# A nanobody against a Mucorales NodB homology domain-containing protein

Target sequence: MRSSFFIALAAVATAVSAAPLEKRAAAAKVITTCTVPGTIALTFDDGPYEYTWALAETLQKQGVVATFFINGQNWVDVNTQSVKTSAGTKTYKQVIKHVYDSGHQLASHTYSHLDLGGQSAATVKSEMQKLETIFQSTIGKIPTYMRPPSGSYDAATLQTLGELGYTAAVLWDIDSNDWRYSGISSLSNEQKNYKDVIEKDSKTNPRGHIALQHDVHQKTVEKLVPWVISYIKGKKTYKFVSVAECLGKTKNSAYRTKA

Starting nanobody: QVQLQESGGGLVQPGGSLRLSCAASGFTISGYEMSWVRQAPGEGREWVSSIGKNGDRQYYDDSVKGRFTIARDNVKNTLYLLMDSLKSDDTAVYYCTTLLKLSRTGKLEYVWGQGTQVTVSS

The site on this NodB homology domain-containing protein combines helical Trp179, Arg180 and Tyr181 with loop residues such as Glu50, Trp75, Asp115 and Ser182. The starting nanobody meets the helix with CDR1, CDR2 and its framework, while CDR3 mainly reaches the loops.

Numbering is sequential along each chain, and residues below belong to the nanobody unless assigned to the target. All structures and outcomes are computed predictions, untested by experiment. Each mutant is made from the best design so far, called the incumbent, and compared with it.

## CDR3 and the surroundings of target Trp75 and Trp179

Problem: Is Leu99→Phe beneficial, detrimental or neutral?

Solution: Highly beneficial, as modelled. This CDR3 leucine rests against target Trp75, whereas phenylalanine also reaches target Val216 and His217, probably filling the space better with its broad ring. Framework Val37 gains contact with target Ile184. The mutant becomes the incumbent.

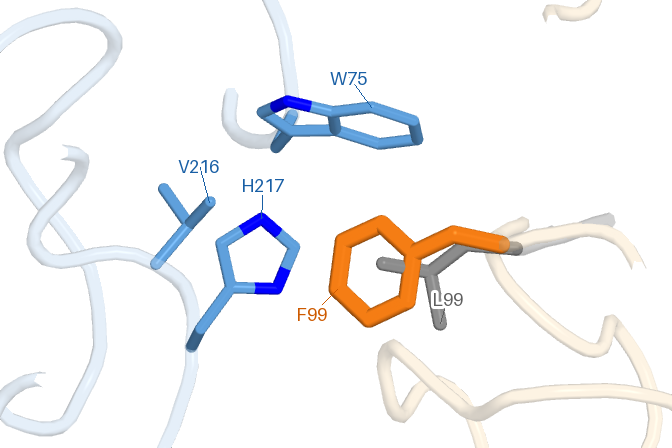
Leu99→Phe beside target Trp75, Val216 and His217, with the old side chain gray, the new one orange and target residues blue. Only one of the repeated predictions is pictured each time, with dashes for its possible hydrogen bonds; the description keeps to bonds found in a majority of the models.

Problem: Is there any binding benefit from Gly52→Lys/Tyr110→Asn?

Solution: Yes, a large predicted benefit. In CDR2, lysine lies against target Trp179, where glycine has no lasting contact. In CDR3, asparagine keeps the hydrogen bond to target Ser182 and the contact with Gly183, but bonds to the target backbone at Ser182 instead of Trp179. Neither substitution can be credited alone, and both are carried forward.

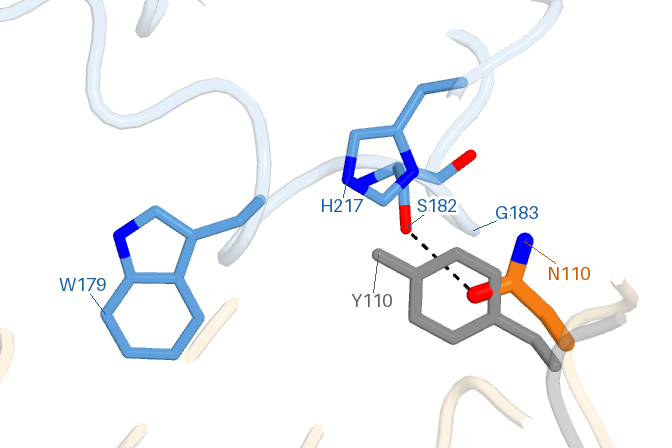
Tyr110→Asn with target Trp179, Ser182, Gly183 and His217.

Problem: What is the net effect of Leu108→Ile?

Solution: A large loss in predicted binding. In CDR3, Leu108 nestles against target Tyr49, Trp75 and Val216, with a backbone hydrogen bond to that tyrosine. Isoleucine, branching nearer the backbone, misses the valine. Phe99 loses it too while gaining target Ser182, and the salt bridge from Lys107 to target Glu50 breaks. Shape apparently matters as well as hydrophobicity.

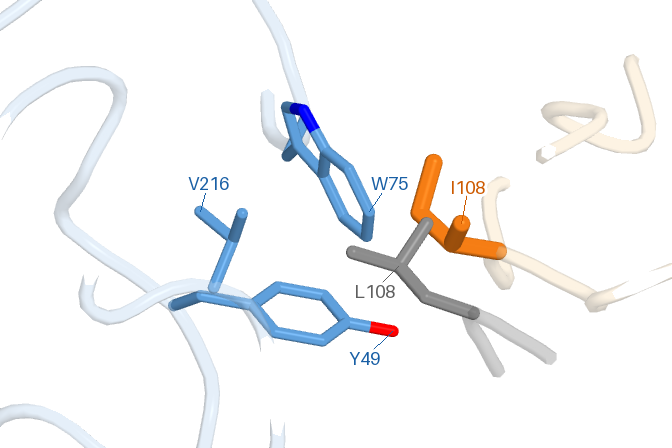
Leu108→Ile with target Tyr49, Trp75 and Val216.

Problem: Suppose Lys101→Leu were present. Would the nanobody be a poorer binder?

Solution: No, it is predicted to be about as good. Leucine cannot make lysine's hydrogen bond to the backbone of target Trp75, and Phe99 slips off that tryptophan. These losses do not explain the even result. Lys101 stays.

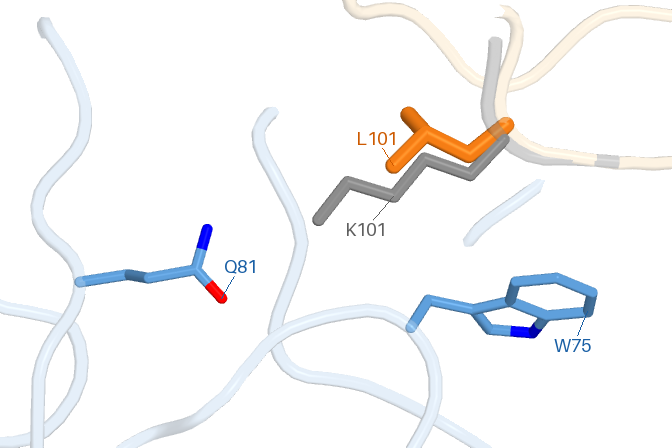
Lys101→Leu with target Trp75 and Gln81.

## CDR2 and the central CDR3 loop

Problem: Which label fits Arg57→Asp/Ser103→Pro: beneficial, detrimental or neutral?

Solution: Neutral, by prediction. Aspartate gives up arginine's hydrogen bonds to target Ser150, which seem dispensable. Neither residue at CDR3 position 103 steadily touches the target. The incumbent stands.

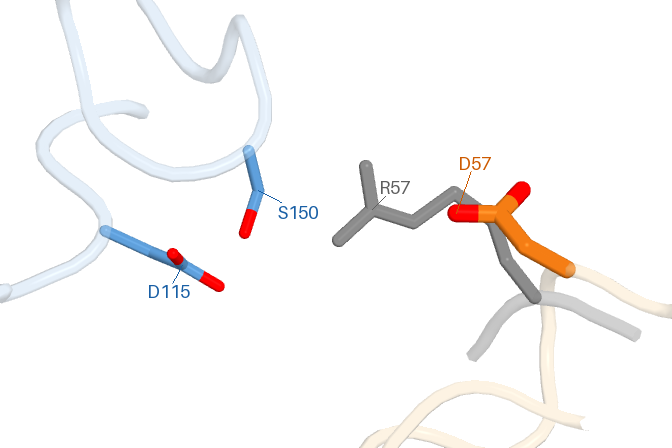
Arg57→Asp with target Asp115 and Ser150.

Problem: Does Ser50→Arg bring any binding benefit?

Solution: None. It is a serious predicted liability. The small CDR2 serine sits against target Trp179, and the mutant cannot be placed reliably on the target. Arginine may be too bulky for that space.

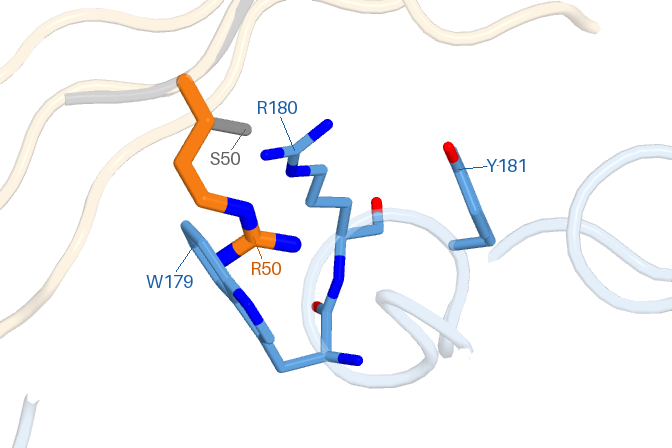
Ser50→Arg overlaid on the incumbent's pose, with target Trp179, Arg180 and Tyr181.

Problem: What is the net effect of Leu100→Glu?

Solution: A steep loss in computed binding. Leu100 only grazes target Trp75, and the mutant's position on the target is uncertain, so contacts do not explain the drop. A charge here might disturb the conformation of CDR3.

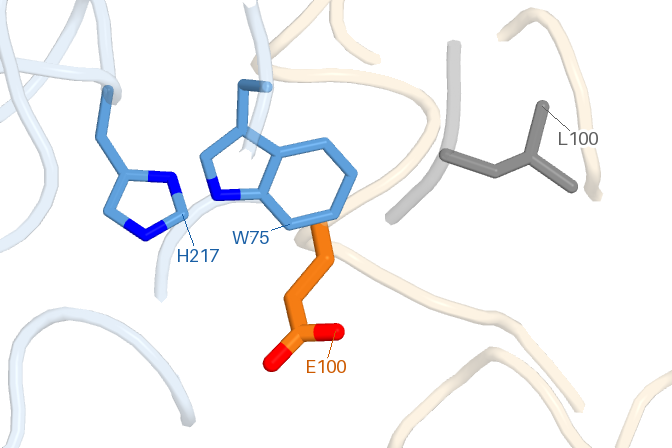
Leu100→Glu overlaid on the incumbent's pose, with target Trp75 and His217.

Problem: Suppose Tyr59→Arg/Phe99→Ile were present. Would binding be poorer?

Solution: Yes, far poorer in the prediction, with no dependable binding arrangement. In the incumbent, Tyr59 lies against target Trp179 and Arg180, while Phe99 spans target Trp75, Val216 and His217. Removing both rings plausibly weakens both patches, though their shares cannot be separated.

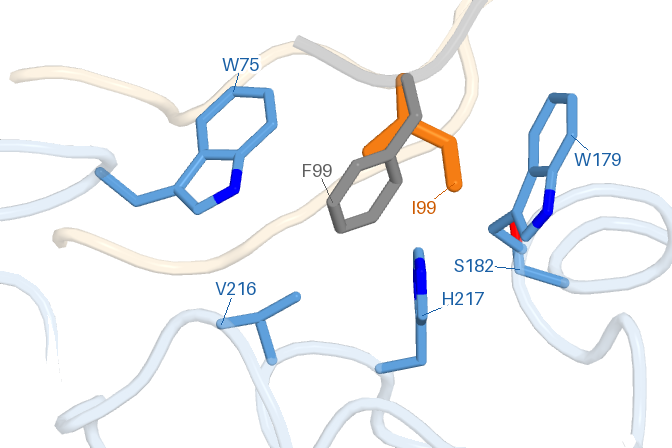
Phe99→Ile overlaid on the incumbent's pose, with target Trp75, Trp179, Ser182, Val216 and His217.

Problem: Is Gly55→Asn beneficial, detrimental or neutral?

Solution: Neutral, as computed. Neither residue holds a target contact from this part of CDR2, so the added amide presumably has little to do. Glycine stays.

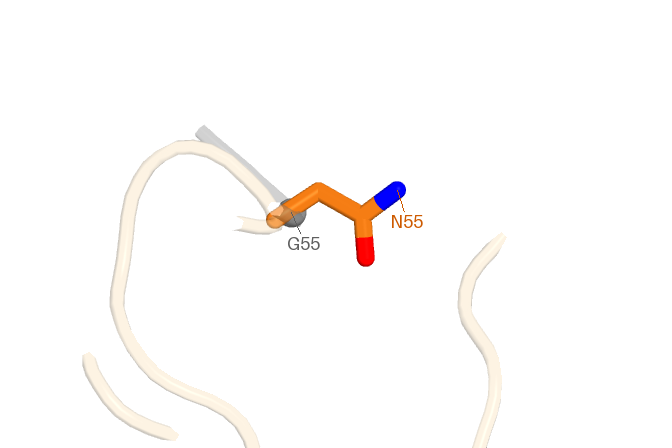
Gly55→Asn, with no target residue near enough to draw.

Problem: Is there any binding benefit from Phe99→Tyr/Leu108→Asp?

Solution: None. The pair is a predicted liability. Tyrosine adds hydrogen bonds to the backbone of target Val216 and Gln218, and aspartate bonds to target Tyr49 and Tyr51. However, both positions stop packing against the valine, and aspartate leaves target Trp75 and sits near the likewise negative target Glu50, whose salt bridge with Lys107 disappears. The new bonds apparently cannot repay these costs.

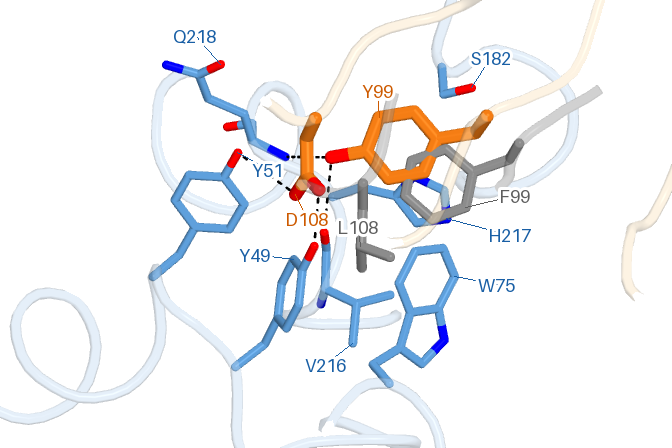
Phe99→Tyr/Leu108→Asp with target residues including Tyr49, Tyr51, Trp75, Val216 and Gln218.

Problem: What net effect does Asn54→Gly have?

Solution: Essentially none on predicted binding. The incumbent's Asn54 merely brushes target Asp115, so removing its side chain probably sacrifices little. The substitution is not kept.

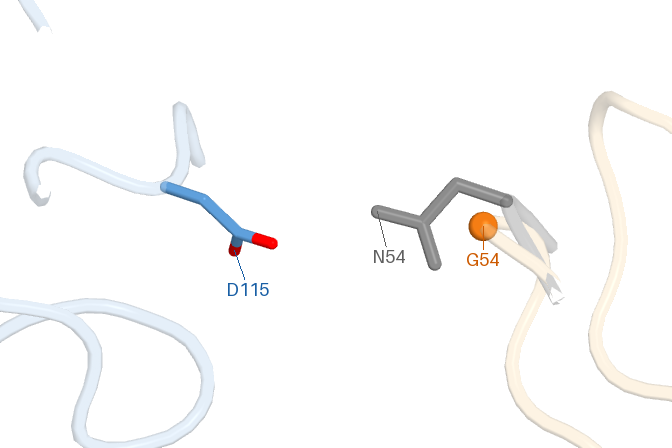
Asn54→Gly with target Asp115.

Problem: Suppose the incumbent carried Arg57→His. Would it bind less well?

Solution: No, it is expected to do about as well. Histidine loses the hydrogen bonds to target Ser150, just as aspartate does, again suggesting that they contribute little. Arginine stays.

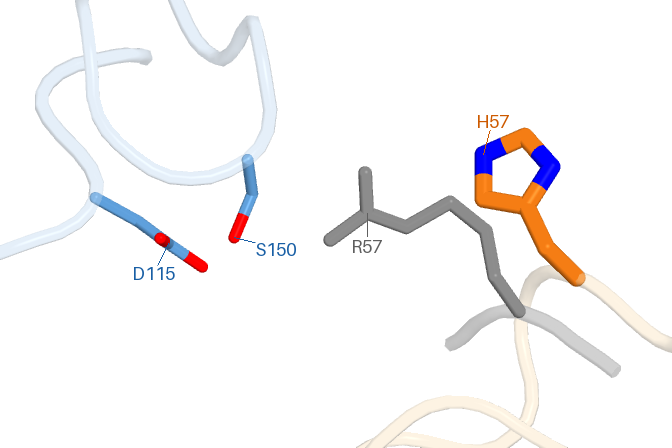
Arg57→His with target Asp115 and Ser150.

## CDR1 and the CDR3 edge beside target Tyr49

Problem: Is Lys107→Ile beneficial, detrimental or neutral?

Solution: Strongly detrimental in the model, which finds no reliable placement for the mutant. Uncharged isoleucine cannot replace lysine's salt bridge with target Glu50, a pairing that may help anchor CDR3.

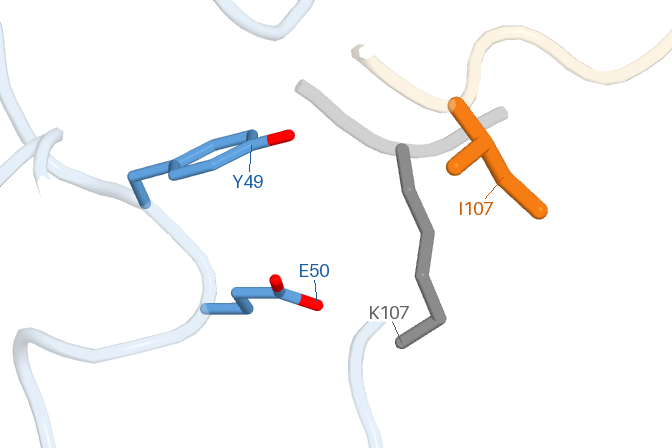
Lys107→Ile with target Tyr49 and Glu50.

Problem: Does Lys101→Gln/Leu108→Phe offer any binding benefit?

Solution: None. It is a major predicted liability. Glutamine drops the hydrogen bond to target Trp75, and neither Phe108 nor Phe99 rests on target Val216. Ser50 and Tyr59 also part from target Trp179. Since position 101 tolerates leucine, the bulky ring at 108 is the likelier cause, though it is not tested alone.

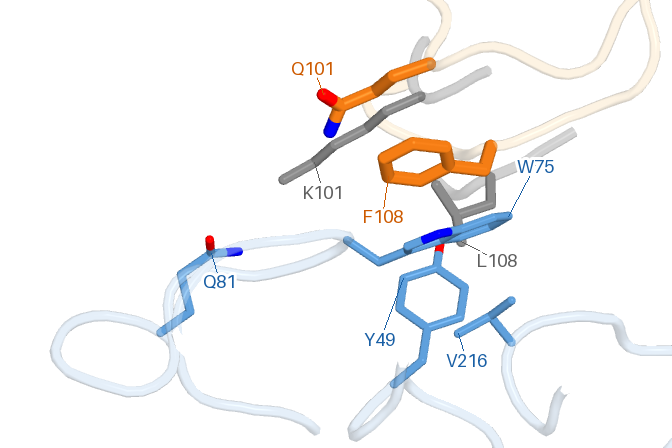
Lys101→Gln/Leu108→Phe with target Tyr49, Trp75, Gln81 and Val216.

Problem: What is the net effect of Glu33→Thr?

Solution: A gain in predicted binding. Both CDR1 side chains lean on target Trp179, so the contacts leave the gain unexplained. A compact, uncharged residue may suit the indole better than a carboxylate that prefers water. This mutant becomes the incumbent.

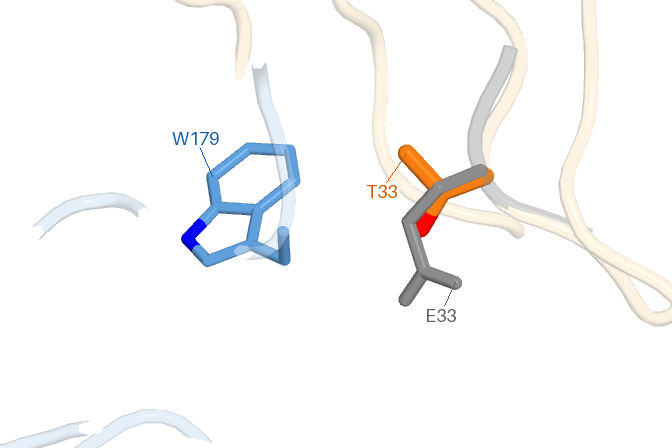
Glu33→Thr with target Trp179.

Problem: Suppose Leu108→Arg were present. Would the nanobody be a poorer binder?

Solution: Yes, a far poorer one, as modelled. Arginine keeps the backbone hydrogen bond to target Tyr49 and contact with Trp75, but no longer packs against target Tyr49 or Val216. Phe99 also loses that valine, Thr33 leaves target Trp179, and Asn110 loses a hydrogen bond to target Ser182. A long, charged side chain seems to fit this hydrophobic patch badly.

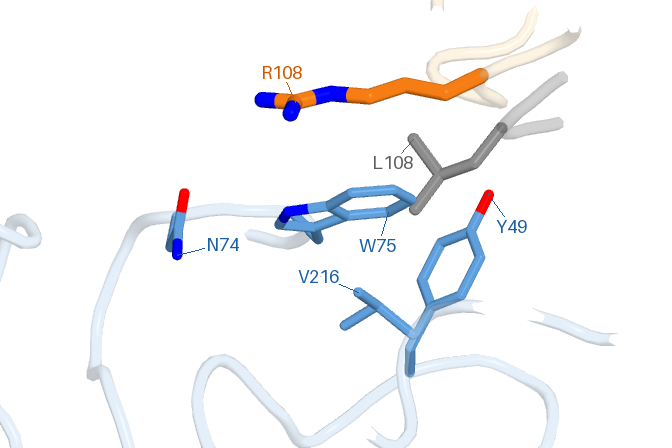
Leu108→Arg with target Tyr49, Asn74, Trp75 and Val216.

Problem: Which label fits Phe99→Asp/Leu108→Ile: beneficial, detrimental or neutral?

Solution: Severely detrimental, by prediction. Aspartate trades the ring's packing for a hydrogen bond to target Ser182, and isoleucine again misses target Val216. New bonds from Asn54 to target His113 and Asp115 do not rescue the mutant. Isoleucine alone is already very costly, so aspartate's share is uncertain.

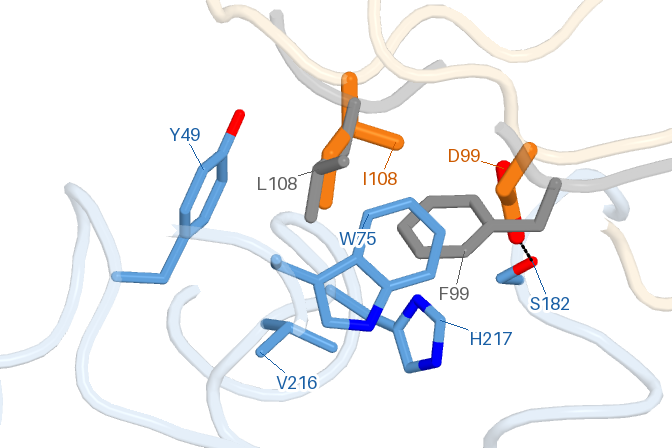
Phe99→Asp/Leu108→Ile with target Tyr49, Trp75, Ser182, Val216 and His217.

## The whole interface

The best design carries Glu33→Thr/Gly52→Lys/Leu99→Phe/Tyr110→Asn. It is predicted to bind far better than the start, with a confidently modelled interface.

Final nanobody: QVQLQESGGGLVQPGGSLRLSCAASGFTISGYTMSWVRQAPGEGREWVSSIKKNGDRQYYDDSVKGRFTIARDNVKNTLYLLMDSLKSDDTAVYYCTTFLKLSRTGKLENVWGQGTQVTVSS

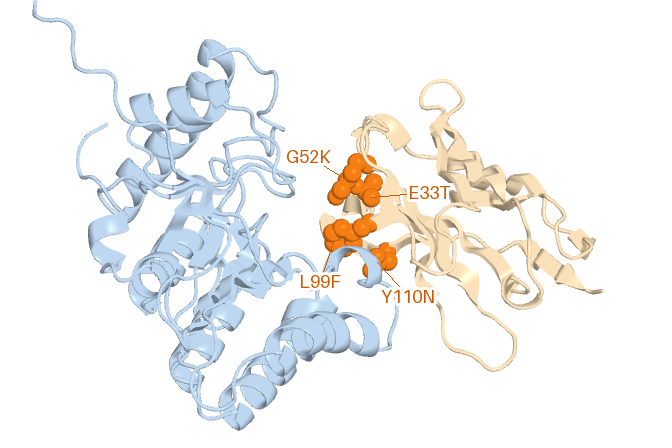
The final complex, with the target pale blue, the nanobody pale orange and side chains differing from the start as orange spheres.

The predictions favor closely fitted hydrophobic residues around target Trp75 and Val216: phenylalanine at nanobody position 99 and leucine at 108, supported by Leu100 and a positive Lys107 facing target Glu50. Around target Trp179, they favor small, uncharged residues at nanobody positions 33 and 50, alongside the retained Tyr59 ring. Lys52 and Asn110 are favored as a pair, supplying packing on that tryptophan and hydrogen bonds to target Ser182.

Positions 54, 55, 57, 101 and 103 each tolerate some change without gain. The predictions argue against arginine at 50, glutamate at 100, isoleucine at 107 and replacing Leu108. Every mutant lacking that leucine loses packing on target Val216 and fares worse, even when it adds hydrogen bonds.